How can a binder grip a helical surface where charged side chains of both signs lie among nonpolar ones? It has to cover the greasy patches without crowding like charges or burying polar groups unpaired. That is the problem posed by this site on a DUF4375 domain-containing protein from a Paenibacillus species.

Target sequence: MELTLNKRKHLLLDYINMNLPSEARAIFEQHVQNDQAAIQVYWQWKGLTLEAYMLMINGIHPVSDAGYSLGKRWDSFVRYATKEKQEMREAYRISYEEKEHWPEEDRFLTEYCEHFIEEAHRHFLESEAEGA

Starting binder, a nanobody (VHH): DVQLVESGGGLVQPGGSLRLSCAASGDYYDLIYSGWYRQAPGKQRELVATIDNDGNTNYADSVKGRFTISRDNAKNTVYLQMNSLRPEDTAVYYCNAILRKLPGFFRLYWGQGTLVTVSS

A model of the two together, with the target as the first chain:
Amino acid sequence: MELTLNKRKHLLLDYINMNLPSEARAIFEQHVQNDQAAIQVYWQWKGLTLEAYMLMINGIHPVSDAGYSLGKRWDSFVRYATKEKQEMREAYRISYEEKEHWPEEDRFLTEYCEHFIEEAHRHFLESEAEGA
Amino acid sequence: DVQLVESGGGLVQPGGSLRLSCAASGDYYDLIYSGWYRQAPGKQRELVATIDNDGNTNYADSVKGRFTISRDNAKNTVYLQMNSLRPEDTAVYYCNAILRKLPGFFRLYWGQGTLVTVSS
């Protein structure tokens, strides 16, 4: 059991690292506390993006209560993932610019859902700005 | 990071005009949405006007026809032209902006405010 869990963690970390150019990984290694934190960031991203996908295929508009909820959690997630630091934002930018080399499923989800997620996030932020 | 700086406030007589500016500087890609808000002493902050990156505008009923929001994309600056000012317009005016920091990531920023006083 313990050996199997360790093997599964190594496979997941290898998978996550396929998404990271060496420049971006070097920055993440300076700021990310451990492998579990990297795994948590990946799964939070995946969960939010899959939720966006499900909302889209069910015809839910991003300017909606469900879109607001997604946008709020996306805002919190990106603040957490970037540590609110410019270096970390740059590392994520580098990774995003190399997304053509990501595993196909993750690249598809990002490309398919990004406009929906952006609109949902904007909806949340506009609501915060206006006090609604 | 990013700083929003308001300017153009001051003392003006009723019926006068002022032009407020909100300049965004720092690390961002583009300005998606901006607004002017005001807060008079002892009152809640209220929306005055908004403008988005498509140029769509919205105004509070109390300022329609007197105030105009606009933006200069080359300078990343948002303006509020205030005409036919009334004593009731006296407040601290705040700008805010939603800026694209990355693909898929926006941030909301607020300025520190500029005082407008309309008095005889």
């Amino acid at each position: 059991m313990e050996l199997t869990l360790n093997k599964r963690k190594h496979l997941l970390l290898d998978y996550i690292n396929m998404n990271l150019p060496s420049e971006a990984r070097a920055i993440f290694e300076q700021h990310v506390q451990n492998d579990q934190a990297a795994i948590q960031v990946y799964w939070q991203w995946k969960g939010l993006t899959l939720e966006a996908y499900m909302l889209m295929i069910n015809g839910i508009h991003p300017v909606s209560d469900a879109g607001y909820s997604l946008g709020k959690r996306w805002d919190s997630f990106v603040r957490y993932a970037t540590k609110e630091k410019q270096e970390m934002r740059e590392a994520y930018r580098i990774s995003y610019e190399e997304k053509e080399h990501w595993p196909e499923e993750d690249r598809f989800l990002t490309e398919y859902c990004e406009h929906f997620i952006e609109e949902a996030h904007r909806h949340f932020l506009e609501s915060e700005a206006e006090g609604a | 990071d990013v700083q929003l700086v308001e300017s153009g406030g001051g003392l003006v007589q009723p019926g006068g005009s002022l032009r407020l500016s909100c300049a965004a500087s720092g690390d961002y890609y583009d300005l998606i949405y901006s607004g002017w808000y005001r807060q008079a002493p002892g009152k809640q902050r209220e929306l005055v006007a908004t403008i988005d990156n498509d140029g769509n505008t919205n105004y509070a009923d109390s300022v329609k026809g007197r105030f105009t929001i606009s933006r200069d994309n080359a300078k990343n600056t948002v303006y509020l032209q205030m005409n036919s000012l009334r004593p009731e317009d006296t407040a601290v005016y705040y700008c805010n902006a939603i800026l694209r920091k990355l693909p898929g990531f926006f941030r909301l920023y607020w300025g520190q405010g500029t005082l407008v006083t309309v008095s005889s």

Residues are numbered sequentially along each chain, not by an antibody scheme. Of the nanobody's binding loops, CDR1, CDR2 and CDR3, the last supplies most of the starting interface. Each mutant is made from, and compared with, the best design so far, called the working design. All structures and binding effects described here are computed, not measured.

## Mutant 1

Q: What does p.Lys101Tyr, which removes a positive charge from CDR3, do?

A: It is predicted to be harmless, but brings no gain and is not kept. Lys101 rests against the similarly charged target Arg89, whereas tyrosine keeps the contact and adds a hydrogen bond. Binder Leu102, however, leaves target Arg89 and Arg93 for Tyr96, which may offset the benefit.

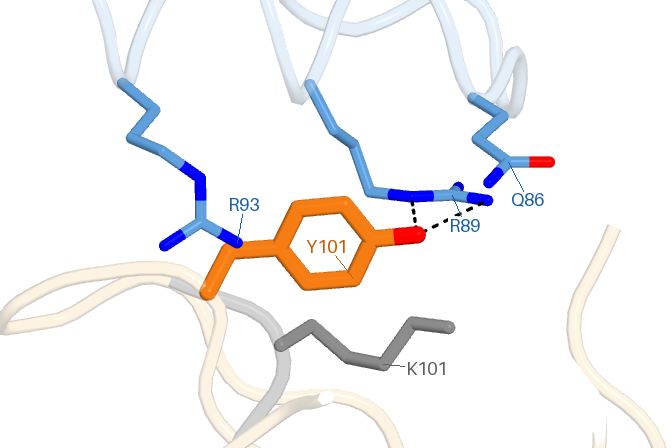
The p.Lys101Tyr site, with the old side chain in gray, the new one in orange and target Gln86, Arg89 and Arg93 in blue. Here and below, any dashes link polar atoms that lie close in one sampled model; only those that persist from model to model count as bonds in the text.

## Mutant 2

Q: How does the design fare with p.Asp27Asn in CDR1 and p.Asn96Ser in CDR3?

A: The modelled interface deteriorates, and the pair is dropped. Asp27 lies against target Gln86, which Asn27 only grazes, and the shorter Ser96 loses a faint contact with target Ala129. These small losses do not clearly explain the result.

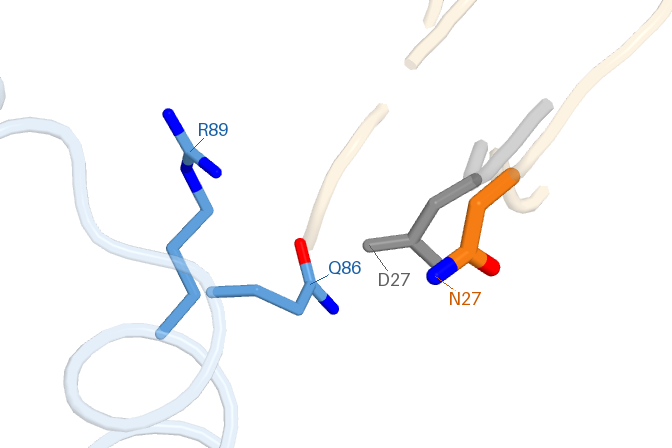
The p.Asp27Asn site with target Gln86 and Arg89.

## Mutant 3

Q: What follows from introducing acids with p.Asn53Asp in CDR2 and p.Arg107Glu in CDR3?

A: The mutant is predicted to bind more tightly and becomes the working design. Asp53 forms a salt bridge with target Arg122, which asparagine hardly reaches. Arg107 pairs with target Glu84 but sits near the positive Arg79 and Arg89; Glu107 instead bridges to target Arg89. Better charge matching probably helps, though neither mutation is tested alone.

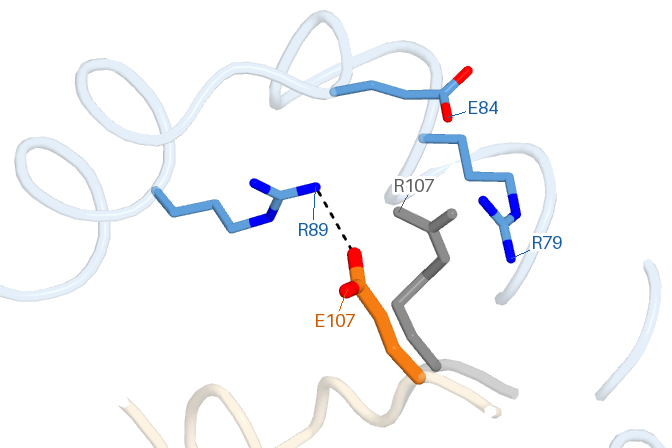
The p.Arg107Glu site with target Arg79, Glu84 and Arg89.

## Mutant 4

Q: What happens with p.Tyr33Pro in CDR1 and p.Pro103Trp in CDR3?

A: The modelled interface deteriorates sharply, so neither is kept. Pro33 touches target Arg122 but gives up tyrosine's contact with Glu126 and hydrogen bond to Glu130. Trp103 reaches beyond target Tyr96 to Trp74, Thr110 and Glu114, while binder Glu107 loses its salt bridge. Removing one proline and adding another may disturb the loops more than the new contacts can repay.

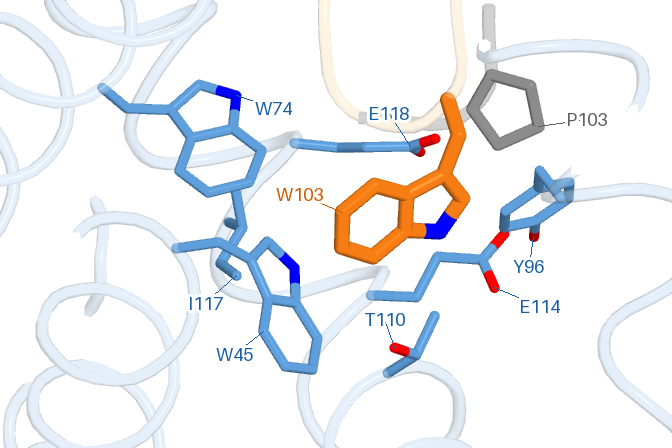
The p.Pro103Trp site with target residues including Trp74, Tyr96, Thr110 and Glu114.

## Mutant 5

Q: What is the effect of p.Asp27Leu in CDR1 with p.Thr50Asp in CDR2?

A: The pair is predicted to be very harmful and is discarded. Asp27 and Thr50 only brush target Gln86 and Glu130, respectively, and neither replacement holds a lasting contact. Binder Tyr33 also loses its hydrogen bond to target Glu130. Asp50 may repel that glutamate, but the contacts alone hardly explain so large a decline.

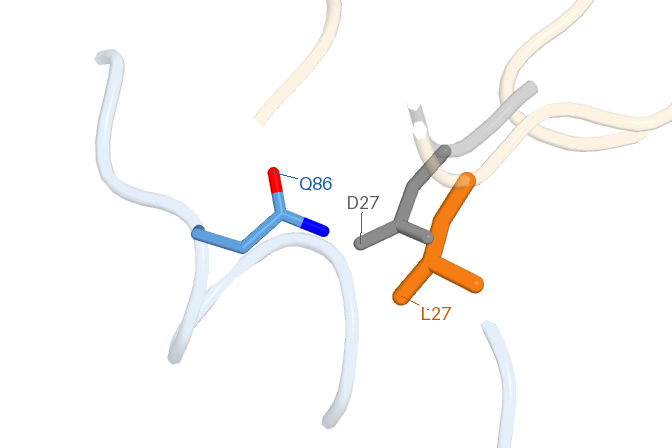
The p.Asp27Leu site with target Gln86.

## Mutant 6

Q: How does CDR3 respond to the polar substitutions p.Leu102Thr and p.Phe105Gln?

A: Predicted binding is about the same, and the working design stays. Thr102 keeps leucine's contacts with target Arg89 and Arg93 and adds Glu90, while Gln105 covers target Val78 and Arg89 as phenylalanine does. Changes elsewhere may cancel: binder Tyr29 gains a hydrogen bond to target Glu90, and binder Gly104 loses one to target Trp74.

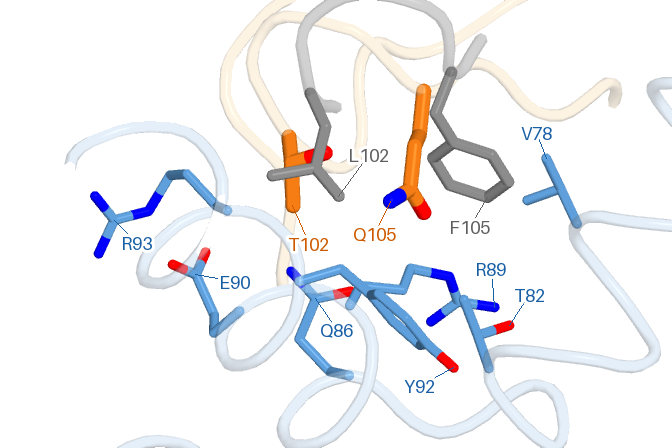
The p.Leu102Thr and p.Phe105Gln sites with target residues including Val78, Arg89, Glu90 and Arg93.

## Mutant 7

Q: What comes of shortening side chains with p.Tyr33Leu and p.Glu107Asp?

A: The modelled interface holds level, and the pair is not adopted. Leu33 still meets target Glu126 but cannot hydrogen-bond to Glu130. The acid at binder position 107 switches its salt bridge from target Arg89 to Arg79, suggesting that either arginine can serve. Binder Asp53 loses its bridge to target Arg122.

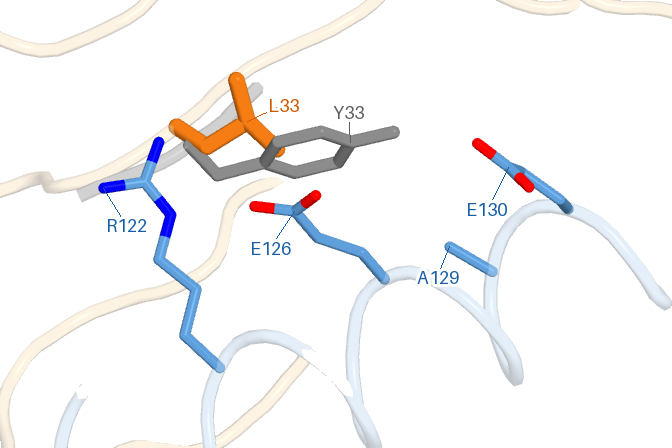
The p.Tyr33Leu site with target Arg122, Glu126, Ala129 and Glu130.

## Mutant 8

Q: What do p.Gly104Ser and p.Leu108Gln, both in CDR3, do together?

A: This mutant is predicted to bind more weakly and is set aside. Ser104 preserves the backbone hydrogen bonds to target Trp74 and Glu118, and Gln108 stays against target Ala129. The cost may be indirect, since binder Tyr33 loses its bond to target Glu130 and binder Phe106 leaves target Leu125.

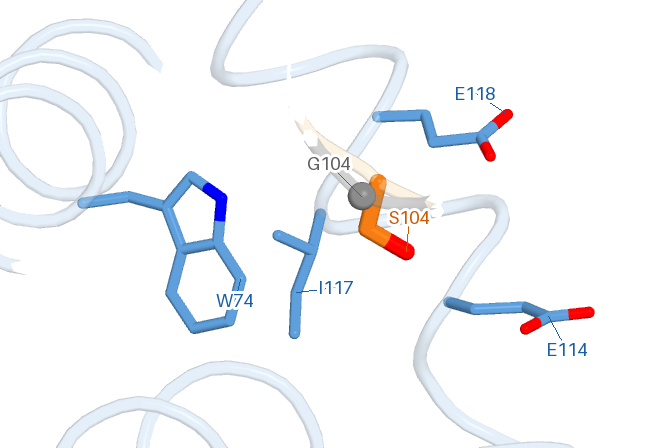
The p.Gly104Ser site with target Trp74, Glu114, Ile117 and Glu118.

## Mutant 9

Q: How does p.Asp52Tyr, which puts an aromatic ring in CDR2, affect the design?

A: It is predicted to be neutral and is not carried forward. Asp52 only skims target Arg122 in the working design, and tyrosine is just as loosely placed near target Arg122, Glu126 and Glu130. The added bulk apparently finds no snug fit.

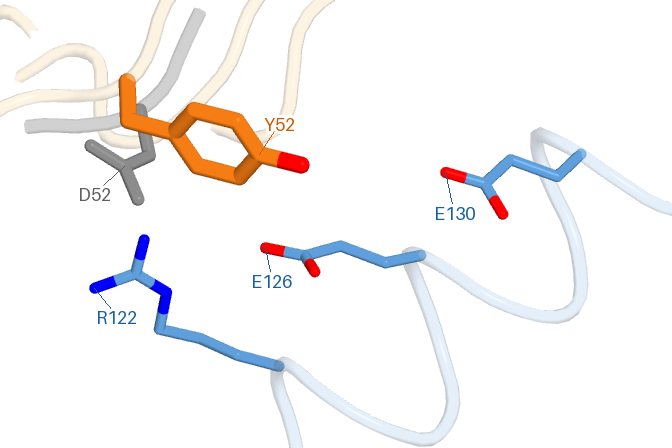
The p.Asp52Tyr site with target Arg122, Glu126 and Glu130.

## Mutant 10

Q: What results when p.Phe106Leu removes an aromatic ring from CDR3?

A: The modelled interface improves, giving a new working design. Leucine retains the ring's contacts with target Glu118, Arg122 and Leu125 and adds His121. Binder Phe105 now also reaches target Thr82 and Tyr92, although binder Gly104 loses its bond to target Glu118. The smaller side chain plausibly lets the loop settle better against the helices.

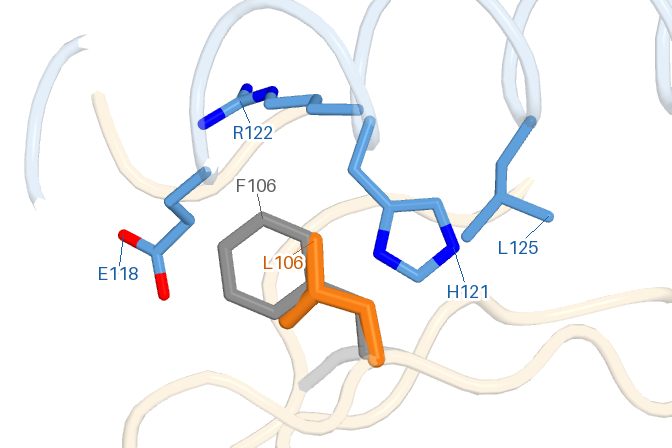
The p.Phe106Leu site with target Glu118, His121, Arg122 and Leu125.

## Mutant 11

Q: Where do p.Tyr33Gln and p.Leu108Ile leave the design?

A: Predicted binding barely moves, so the working design stands. Gln33 replaces tyrosine's hydrogen bond to target Glu130 with bonds to Arg122 and Glu126. Binder position 108 shifts from target Ala129 to Leu125, and binder Asp53 loses its salt bridge. The exchanges seem to balance.

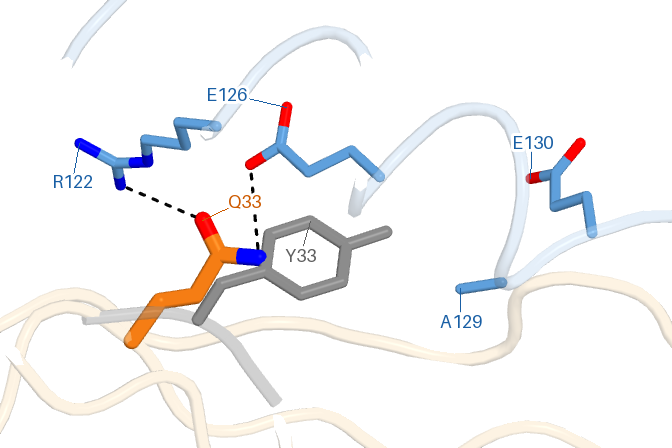
The p.Tyr33Gln site with target Arg122, Glu126, Ala129 and Glu130.

## Mutant 12

Q: What does p.Leu106Tyr, which brings a ring and a hydroxyl, do?

A: The mutant is predicted to bind far more weakly, and leucine stays. Tyr106 hydrogen-bonds to target Glu118 but loses contact with His121, and binder Arg100 loses its salt bridge to that same glutamate. Because phenylalanine coexists with this bridge, the hydroxyl may be competing with Arg100.

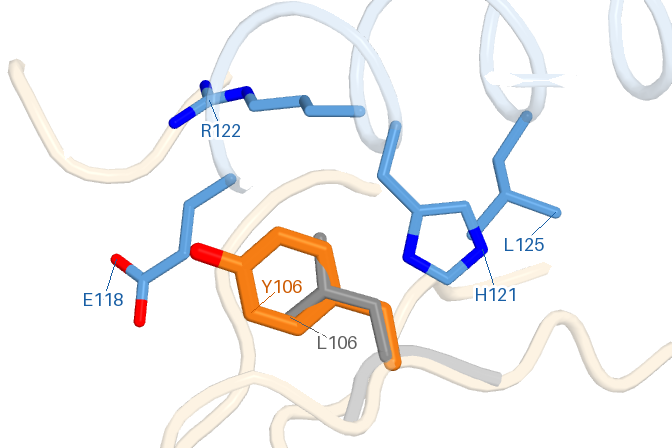
The p.Leu106Tyr site with target Glu118, His121, Arg122 and Leu125.

## Mutant 13

Q: How do the CDR3 mutations p.Leu102Gln and p.Gly104Leu fare?

A: Together they are predicted to be helpful, and both enter the working design. Gln102 remains against target Arg89 and Arg93 and adds a hydrogen bond to the Arg89 backbone. Where glycine has no side chain, Leu104 nestles against target Trp74, Glu114 and Ile117; its backbone keeps the bond to Trp74 and regains the one to Glu118. Covering this partly nonpolar patch may help, but the credit cannot be divided.

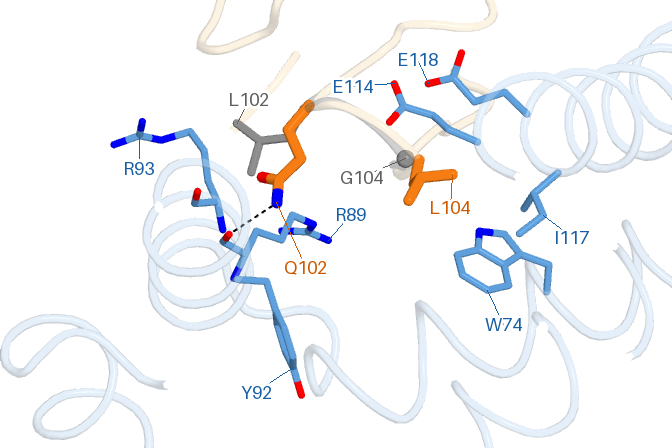
The p.Leu102Gln and p.Gly104Leu sites with target residues including Trp74, Arg89, Arg93, Ile117 and Glu118.

## Mutant 14

Q: What is the outcome of p.Ile32Tyr in CDR1 with p.Pro103Gln in CDR3?

A: The pair is predicted to be harmful and is rejected. Tyr32 gains a hydrogen bond to target Glu118 but lacks isoleucine's backbone bond to target Arg122, and binder Asp52 loses a salt bridge to that arginine. Gln103 still touches target Tyr96, though it may leave the loop less rigid than proline does.

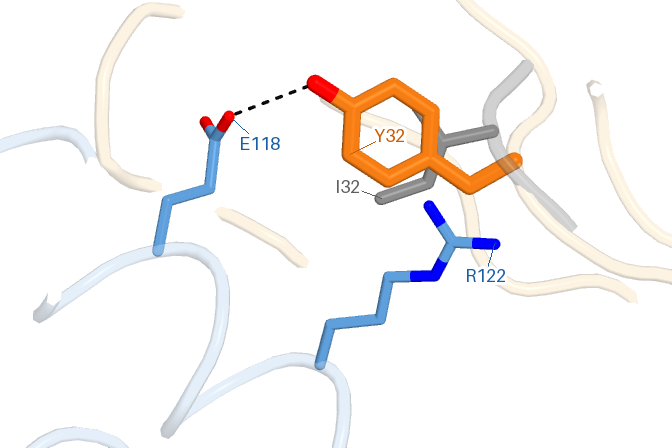
The p.Ile32Tyr site with target Glu118 and Arg122.

## Mutant 15

Q: What happens when p.Tyr33Val and p.Leu104Ile introduce side chains that branch next to the backbone?

A: The modelled interface deteriorates greatly, and neither is retained. Val33 touches target Arg122 and Glu126 but loses Glu130. Ile104 keeps contact with target Trp74 and Glu114, yet loses Ile117 and the backbone bonds to Trp74 and Glu118. Glycine, serine and leucine can all make those bonds, so early branching may distort the loop, though Val33 could also be responsible.

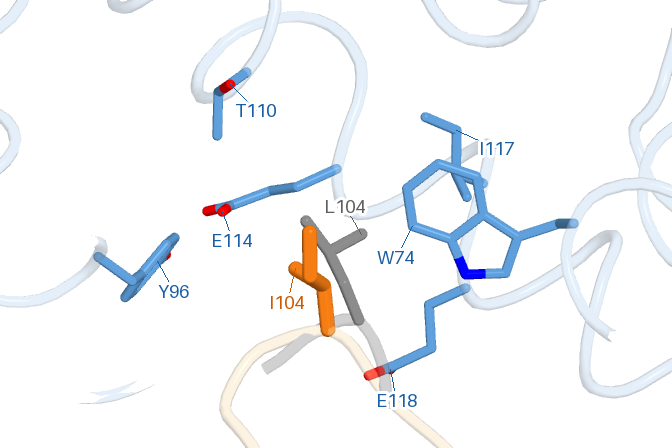
The p.Leu104Ile site with target residues including Trp74, Glu114, Ile117 and Glu118.

## The final design

Mutant 13 is the best overall, with a modelled interface much improved over the start. It carries p.Asn53Asp, p.Leu102Gln, p.Gly104Leu, p.Phe106Leu and p.Arg107Glu.

Final sequence: DVQLVESGGGLVQPGGSLRLSCAASGDYYDLIYSGWYRQAPGKQRELVATIDDDGNTNYADSVKGRFTISRDNAKNTVYLQMNSLRPEDTAVYYCNAILRKQPLFLELYWGQGTLVTVSS

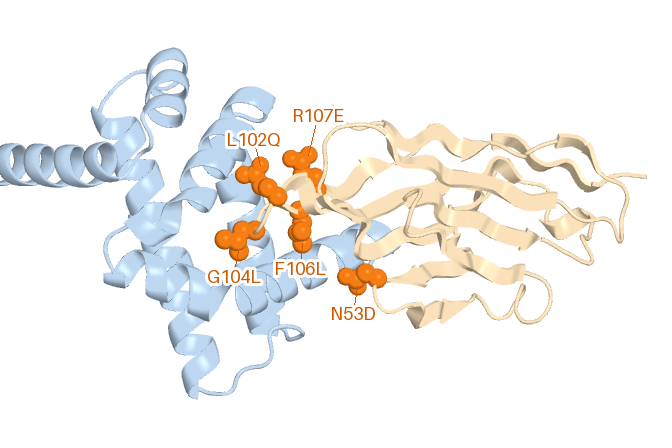
The final complex, with the target in pale blue, the binder in pale orange and side chains that differ from the start as orange spheres.

## What this target wants

The predictions favor an interface carried by CDR3, with leucine at binder position 106 against target His121 and Leu125, the only gain traced to a single mutation. Paired mutations also support Leu104 beside target Trp74 and Ile117, with Gln102 bonding to the target backbone. Around these, the favored charges are complementary: binder Asp52 and Asp53 facing target Arg122, an acid at 107 near target Arg79 or Arg89, and binder Arg100 paired with target Glu118. Binder positions 33 and 105 keep their aromatic rings, although each accepts glutamine in a paired mutant.

The predictions most clearly disfavor tyrosine at binder position 106. With less certainty, since these come in pairs, they also argue against proline or valine at 33, isoleucine at 104, tyrosine at 32, an acid at 50, and replacing binder Asp27 or Pro103.